The starting design is an antibody Fv that sits mainly against the helices of its target, a heavy-metal-associated domain-containing protein from Bacteroidota. All structures and outcomes here come from computed predictions of the interface, not from measurements.

Target: MKNKEFKFKTNINCGGCIAKVKPALDGEVGIKNWHVDTDNTDKILTVELDSIEEDIVVEIIKAKGFSIENL

Starting design: VH: EVQLVESGGGLVQPGGSLRLSCAASGFSLSDYQMHWVRQAPGKGLEWVAYIYLPFDSTSYADSVKGRFTISADTSKNTAYLQMNSLRAEDTAVYYCARTGAYPERSGGGGSPTSEIYWGQGTLVTVSS VL: DIQMTQSPSSLSASVGDRVTITCRASQSIFNMLAWYQQKPGKAPKLLIYSARNLASGVPSRFSGSRSGTDFTLTISSLQPEDFATYYCQQYFDYPLTFGQGTKVEIK

The predicted pose of the binder on its target:
Amino acid sequence: MKNKEFKFKTNINCGGCIAKVKPALDGEVGIKNWHVDTDNTDKILTVELDSIEEDIVVEIIKAKGFSIENL
Amino acid sequence: EVQLVESGGGLVQPGGSLRLSCAASGFSLSDYQMHWVRQAPGKGLEWVAYIYLPFDSTSYADSVKGRFTISADTSKNTAYLQMNSLRAEDTAVYYCARTGAYPERSGGGGSPTSEIYWGQGTLVTVSS
Amino acid sequence: DIQMTQSPSSLSASVGDRVTITCRASQSIFNMLAWYQQKPGKAPKLLIYSARNLASGVPSRFSGSRSGTDFTLTISSLQPEDFATYYCQQYFDYPLTFGQGTKVEIK
């Protein structure tokens, strides 16, 4: 299957918060693209995944100390 | 084509200061995380600091926090490490490094750290 | 801080031998581990990223694996140019941390 897109509600609300998650999100090879809309009240994280399940993204974000839930 | 050239190392007394420079070419420093990593003679590698300009993001190893400041000048495509209150244990070869990821303002884009570029290093000796 | 415990600290091996170096993280780092090779007087060179992926230009005799928080670098058939010191490094969280290094000497 080709890449799948997922969206999550988070509390990633600033540039410093993005910098904290960025090494891990960039470091996971199954995440092909990601973006956080910090201007949105829900702080939507959008990811494009290849050959990994979306629960890995949830685990990574929680390990960084942020909240995350599927949309 | 990507090159990093460190300079500014030398001999300094304890309590002194030095500023290291990392001149970058072949890429825009404003698009990547830049790091300093050091290696004391005969010892292993120790991460020192990073800077990521789009988010004004910096972090430091505990061993240098409060004494070292990482910065960058995008007009010169150069990163800096200001080292104050130097101690003998700061004696090391200092490397600058750039990750292989291609950063974006709000997020990455699926380019893992498949490449990393290092400079040749510059020696800092802190001794009486 | 995430501590990386690397073993052995040194080893001697003959050309053609299979060499294995291990690294244990003090907590989960997912797959966010790199292996570096460093020769005397030179900057480190990336060998493996994301625990298992060969960096560009790295010979296929190098491989990486993961079991939980235990990571392994393997050289399937040691060559004379593989005399070097090897470091693991986690990049999951700051401060970034390295293992202590493993010096590989050719008999």

H: and L: mark the binder's heavy and light chains, and target residues have no prefix. Numbering is sequential along each chain.

L:F30, L:M32 and L:F92 cover a largely helical patch that includes A24, I60 and A63. Around them, L:D93 forms a salt bridge with K64, L:Y94 rests on P23 and L:Y49 meets V29. In the heavy chain, H:Y52 lies against K22, H:F55 against G15 and I18, and H:S106 against H35. Each step modifies the baseline, the best design so far, and is compared with it.

## Step 1: A hydroxyl in CDR-L1

L:F30 rests against E59, I60 and A63. What happens when L:F30Y adds a hydroxyl to its ring?

Predicted affinity falls, so the baseline stands. No reliable pose emerges, but a polar tip may be costly beside the nonpolar I60 and A63.

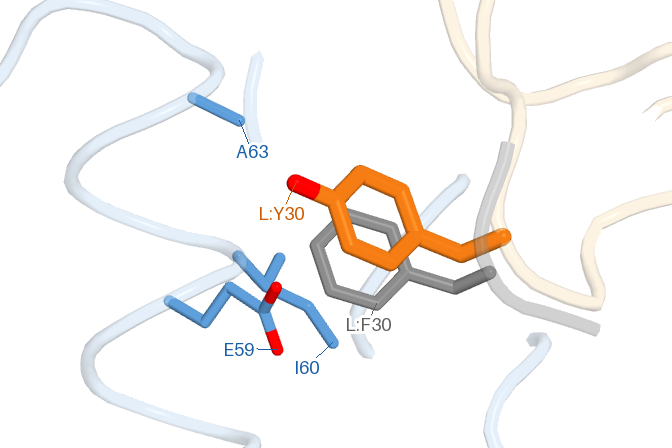
L:F30Y with E59, I60 and A63, showing the old side chain in gray, the new in orange and target residues in blue. The close-ups each come from a single predicted structure, whose polar contacts are dashed; some don't hold up in repeat predictions, and the text doesn't count them.

## Step 2: Larger residues in two loops

In CDR-H3, H:G110 has no stable contact and H:S111 grazes D26. How does H:G110Y + H:S111R + L:F30Y fare, enlarging both while repeating the tyrosine beside I60?

Again predicted affinity falls. The pose is uncertain, and L:F30Y could account for the loss by itself.

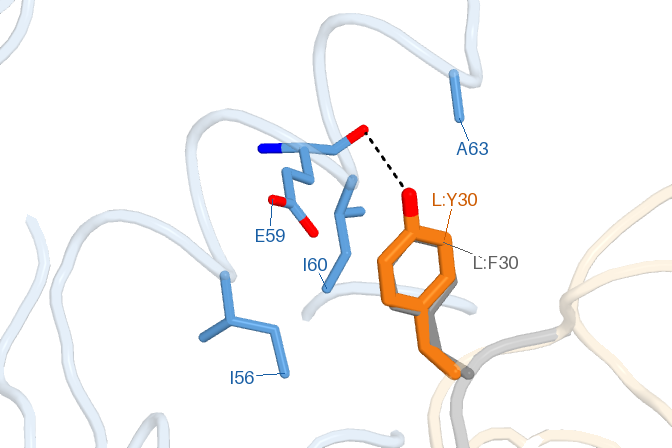
L:F30Y with I56, E59, I60 and A63.

## Step 3: Redistributing rings

H:G107 brushes K22, W34 and H35, while L:M32 contacts A24, G27 and E28 and shares I60 with L:F30. What does H:G107Y + L:F30M + L:M32Y do?

Predicted affinity falls sharply. With simultaneous substitutions and no trustworthy pose, none can be singled out.

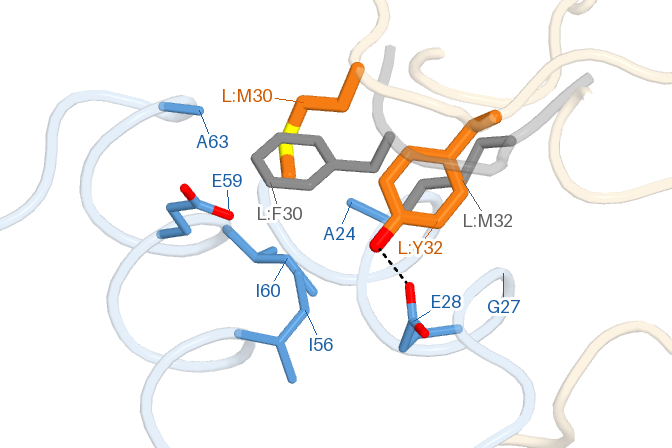
L:M32Y and L:F30M with target residues including A24, G27, I60 and A63.

## Step 4: The CDR-H3 proline near D26

H:P112 only skims D26. Does H:P112V matter?

It does: predicted affinity falls. The complex cannot be placed confidently, but proline restricts the backbone and may help shape this glycine-rich loop.

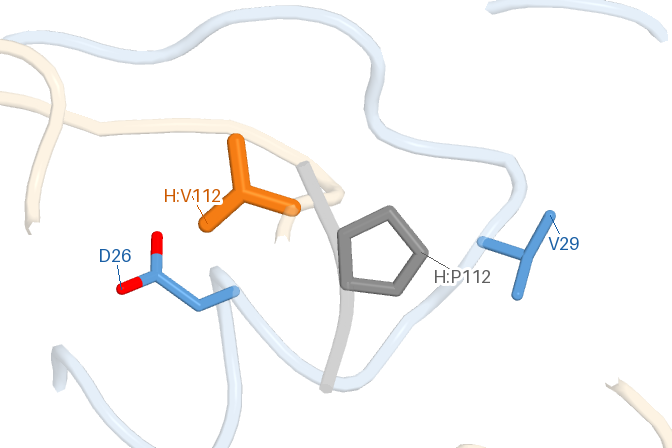
H:P112V with D26 and V29.

## Step 5: A branched side chain

L:F30I keeps a hydrophobic residue facing E59, I60 and A63. How does it compare with the ring?

The fall in predicted affinity is large, and no dependable pose results. This patch seems to need phenylalanine's shape as well as its nonpolar character.

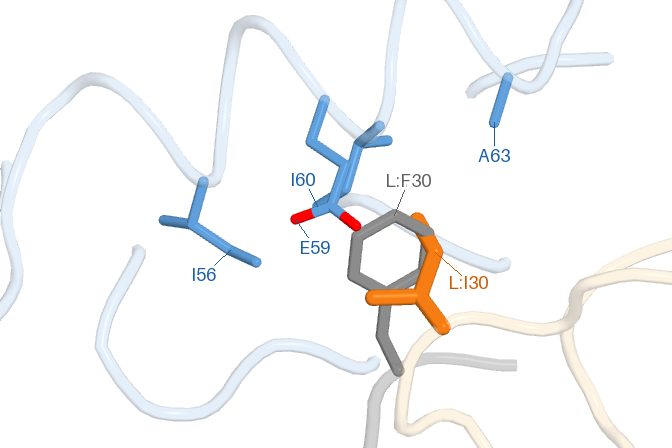
L:F30I with I56, E59, I60 and A63.

## Step 6: CDR-L2 and CDR-L3 together

L:S50 grazes G27 and V29, and L:Y91 grazes P23 and G27. L:F92 covers A24, A63 and K64, its backbone hydrogen-bonding to K64. What follows from L:S50R + L:Y91N + L:F92L?

Predicted affinity falls steeply, leaving the pose unresolved. Losing the well-packed L:F92 ring is a plausible cause, though this step does not isolate it.

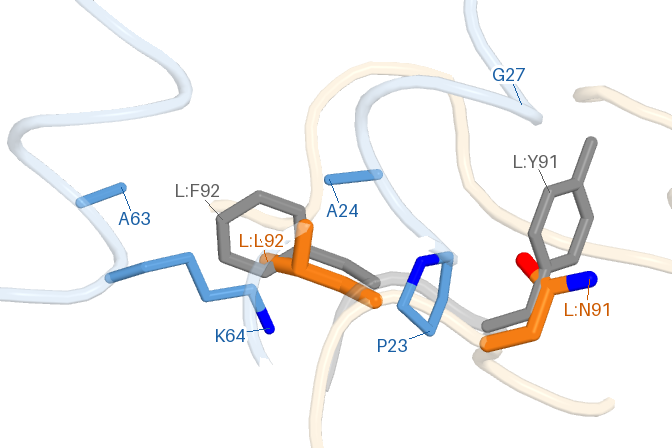
L:F92L and L:Y91N with P23, A24, G27, A63 and K64.

## Step 7: A charge near E28

L:N31, in CDR-L1, lightly touches the acidic E28. What does the positive charge of L:N31K bring?

It brings a fall in predicted affinity, with no reliable structure to explain why. A nearby opposite charge does not guarantee a useful salt bridge.

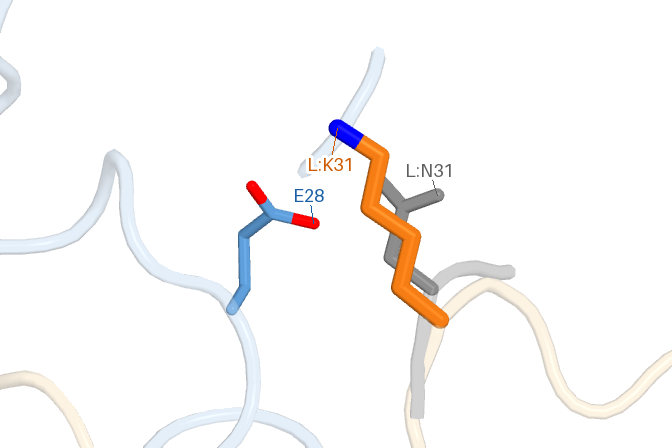
L:N31K with E28.

## Step 8: Arginine in CDR-H3

H:A101 has no consistent contact with the target. What is the effect of H:A101R?

Predicted affinity rises, and this becomes the baseline. The arginine has no consistent contact either, so contacts do not explain the gain. Longer-range attraction to D26 and E28 is one possibility.

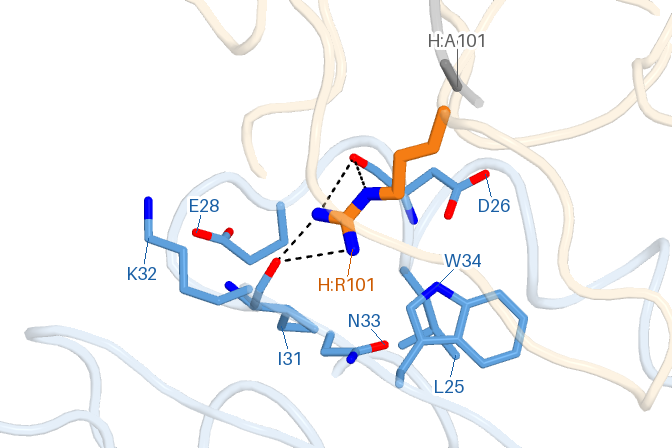
H:A101R with target residues including L25, D26, E28 and I31.

## Step 9: Smaller side chains

H:Y102 lacks a stable contact, L:N31 skims E28, and L:M32 now lies against A24, G27 and E28. How does H:Y102G + L:N31S + L:M32V compare?

Predicted affinity rises, and all three are carried forward. L:S31 brushes G27, L:V32 keeps A24 and G27, and H:Y50 and H:Y52 gain contact with A19. Less bulk may let the Fv settle differently, but no single substitution can take the credit.

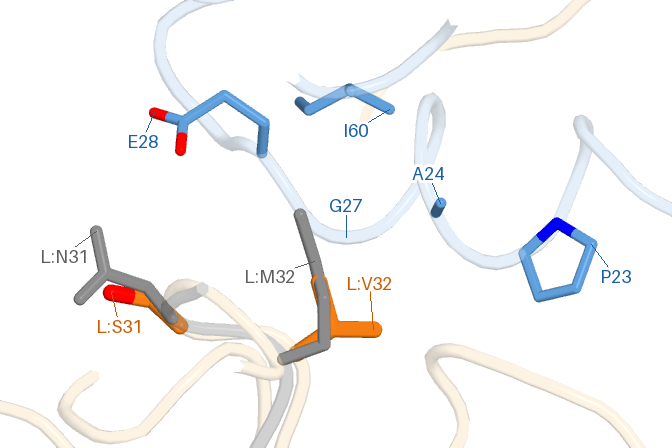
L:M32V and L:N31S with P23, A24, G27, E28 and I60.

## Step 10: Leucine in CDR-H3

H:S111 now grazes K32 and N33. What happens with the hydrophobic H:S111L?

Predicted affinity falls. Leucine finds no steady partner, and H:Y52 loses A19. A small polar residue probably suits this lightly engaged position better.

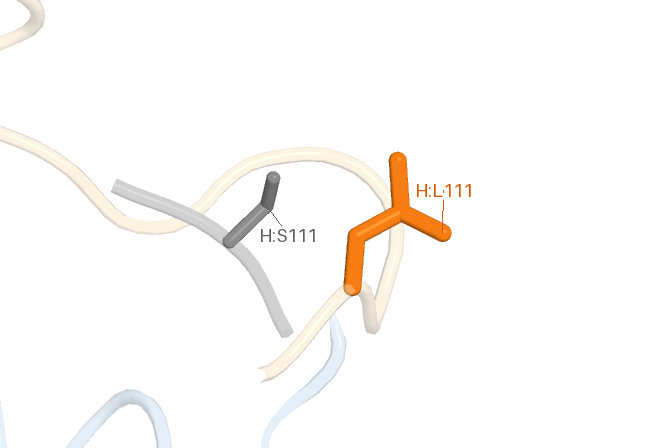
H:S111L, with the old binder laid onto the new pose and no target residue close enough to draw.

## Step 11: A longer reach from CDR-L2

L:N53 just reaches V29. What does lengthening it through L:N53R do?

Predicted affinity falls, although the arginine now packs against V29. The contacts leave this loss unexplained.

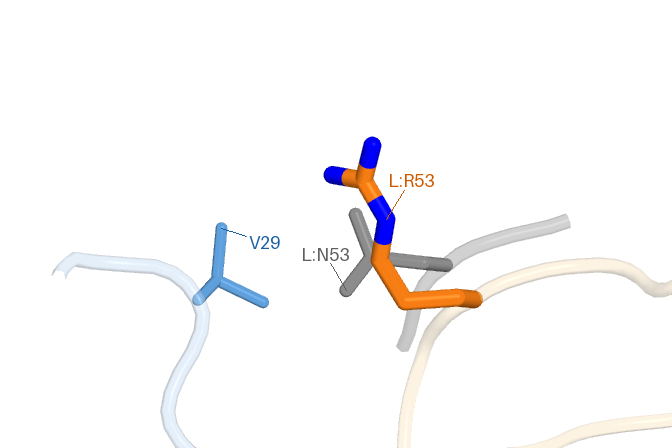
L:N53R with V29.

## Step 12: Glycine in CDR-L3

L:Y91 now presses against G27. What if L:Y91G removes its side chain?

Predicted affinity rises, giving a new baseline. The glycine merely brushes P23 and A24, and H:Y50 and H:Y52 lose A19. However, H:R101 gains hydrogen bonds to the backbone of L25 and E28, and H:R105 settles against H35. Removing the ring probably makes room for CDR-H3 to engage.

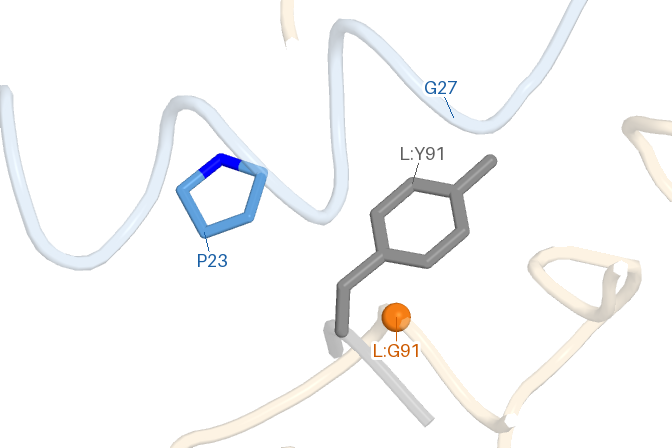
L:Y91G with P23 and G27.

## Step 13: A hydroxyl in CDR-H2

H:F55 lies on G15 and I18. How does H:F55Y affect the design?

Predicted affinity is about the same, so phenylalanine stays. Tyrosine keeps both contacts, suggesting room for its hydroxyl, though L:Y49 loses V29 and the H:R101 backbone loses its hydrogen bond to D26.

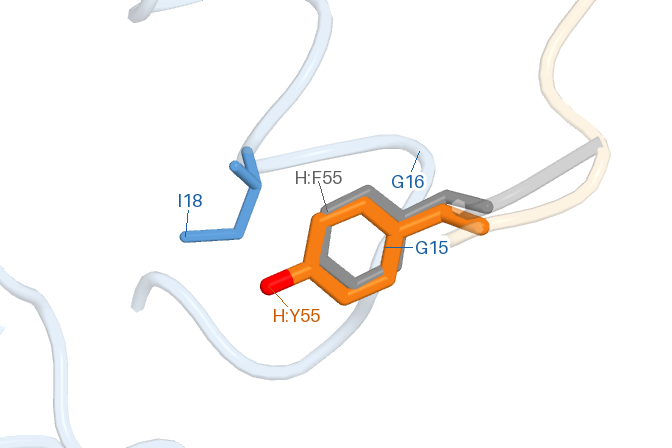
H:F55Y with G15, G16 and I18.

## Step 14: Isoleucine in CDR-L3

L:F92 still spans A24, A63 and K64. What does L:F92I do on its own?

Predicted affinity falls a long way, and no convincing pose is found. A shorter, branched side chain presumably cannot cover this surface as the ring does.

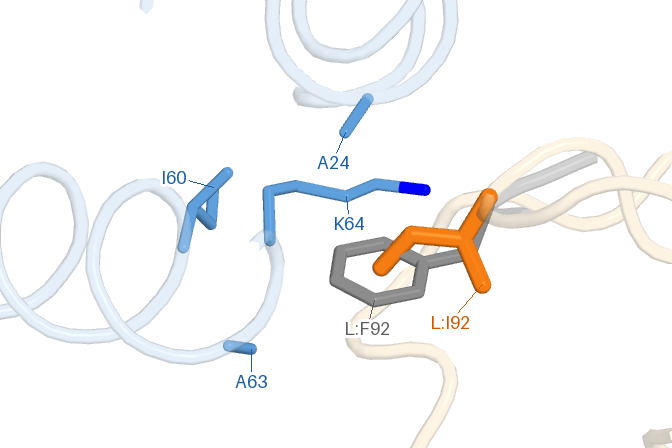
L:F92I with A24, I60, A63 and K64.

## Step 15: Tyrosine in a new setting

The baseline has changed, but L:F30 still contacts E59, I60 and A63. How does L:F30Y fare now?

This time predicted affinity falls sharply. Tyrosine keeps E59 and I60 but loses A63. The heavy chain gains packing on I18 and A19, while H:R101 loses its D26 salt bridge and its hydrogen bond to L25. Accommodating the hydroxyl may disturb the wider interface.

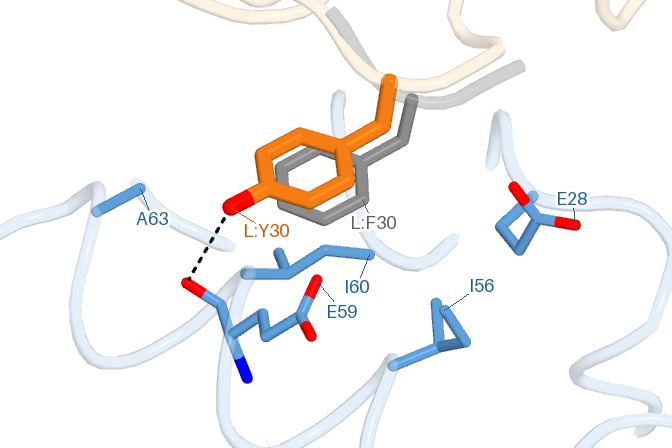
L:F30Y with E28, I56, E59, I60 and A63.

## Step 16: Rearranging charges

H:R105 rests on H35, L:N53 skims V29, and L:F92 covers A24, A63 and K64. What comes of H:R105S + L:N53R + L:F92D?

Predicted affinity falls, and the pose shifts. L:D92 keeps the backbone bond to K64 and adds a salt bridge, but loses the ring's packing. The H:S105 backbone bonds to H35 and V36, and L:R53 grazes D26 and V29. H:P103 and H:S106 gain contacts, while H:Y52 loses K22, H:F55 loses I18 and H:R101 loses L25. The new interactions apparently do not repay those lost.

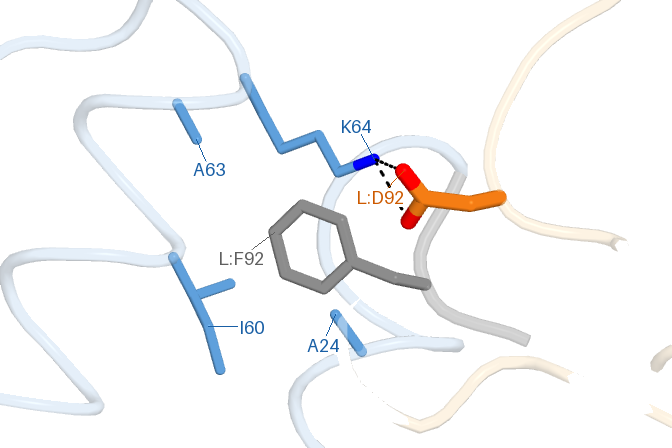
L:F92D with A24, I60, A63 and K64.

## Step 17: A methyl in CDR-H3

H:G107 now shares a backbone-to-backbone hydrogen bond with V36. What does H:G107A change?

Predicted affinity holds roughly level, and glycine stays. Alanine loses that bond and only brushes N33, suggesting that the bond is not essential.

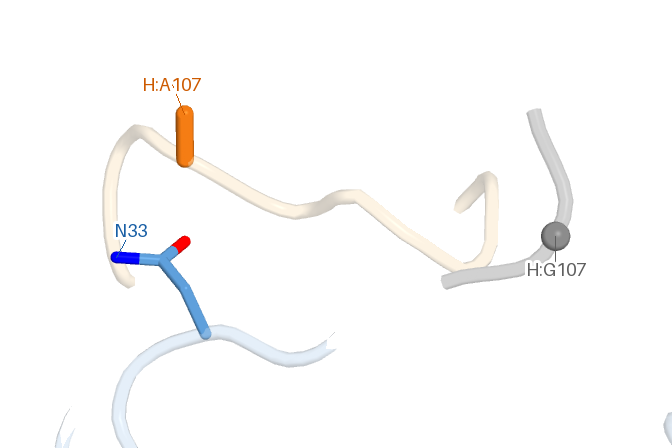
H:G107A with N33, the old binder laid onto the new pose.

## Step 18: A ring in CDR-L2

L:S50 now packs against V29 and hydrogen-bonds to the backbone of G27 and V29. How does L:S50F compare?

Predicted affinity falls steeply. The ring lies on D26 and G27, and packing appears elsewhere on A19 and I56, but serine's hydrogen bonds vanish, H:R101 loses L25 and L:Y49 loses V29. This spot appears to suit a small hydrogen-bonding group.

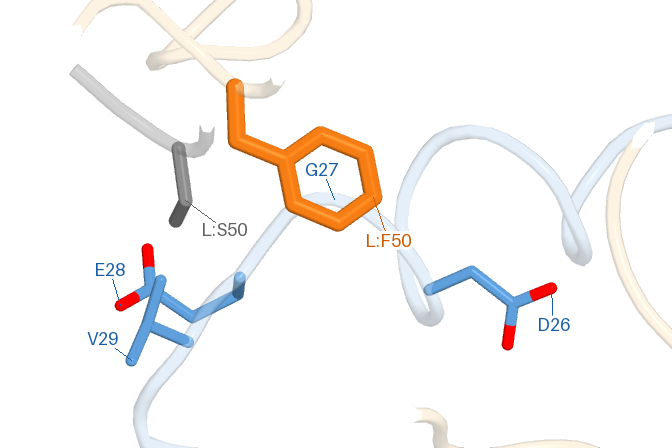
L:S50F with D26, G27, E28 and V29.

## The resulting design

The best design comes from step 12 and carries H:A101R + H:Y102G + L:N31S + L:M32V + L:Y91G. Its predicted affinity is far above that of the start, and its interface is modelled with moderate confidence.

Final design: VH: EVQLVESGGGLVQPGGSLRLSCAASGFSLSDYQMHWVRQAPGKGLEWVAYIYLPFDSTSYADSVKGRFTISADTSKNTAYLQMNSLRAEDTAVYYCARTGRGPERSGGGGSPTSEIYWGQGTLVTVSS VL: DIQMTQSPSSLSASVGDRVTITCRASQSIFSVLAWYQQKPGKAPKLLIYSARNLASGVPSRFSGSRSGTDFTLTISSLQPEDFATYYCQQGFDYPLTFGQGTKVEIK

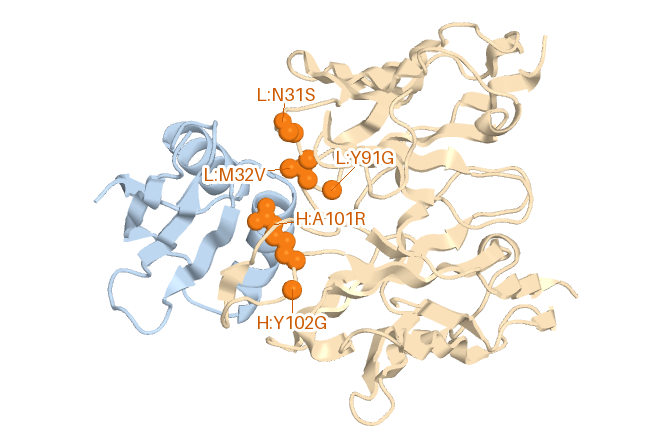
The final complex, with the target in pale blue, the binder in pale orange and side chains that differ from the start as orange spheres.

## What this target wants

The predictions favor phenylalanine at L:30 and L:92, covering the helical patch around A24, I60 and A63. They favor arginine at H:101, which pairs with D26 and hydrogen-bonds to the backbone of L25, D26, E28 and I31. Glycine at L:91 seems to make room for this arrangement, and a small polar serine at L:50 reaches the neighboring target backbone.

Around this core, H:55 accepts phenylalanine or tyrosine against G15 and I18, and L:D93 pairs with K64. The CDR-H3 backbone bonds along the strand from W34 to V36, with H:P112 resting on V29 and K32.

The predictions disfavor isoleucine in place of either light-chain phenylalanine, a hydroxyl at L:30, hydrophobic bulk at L:50 or H:111, valine at H:112, and added positive charge at L:31 or L:53.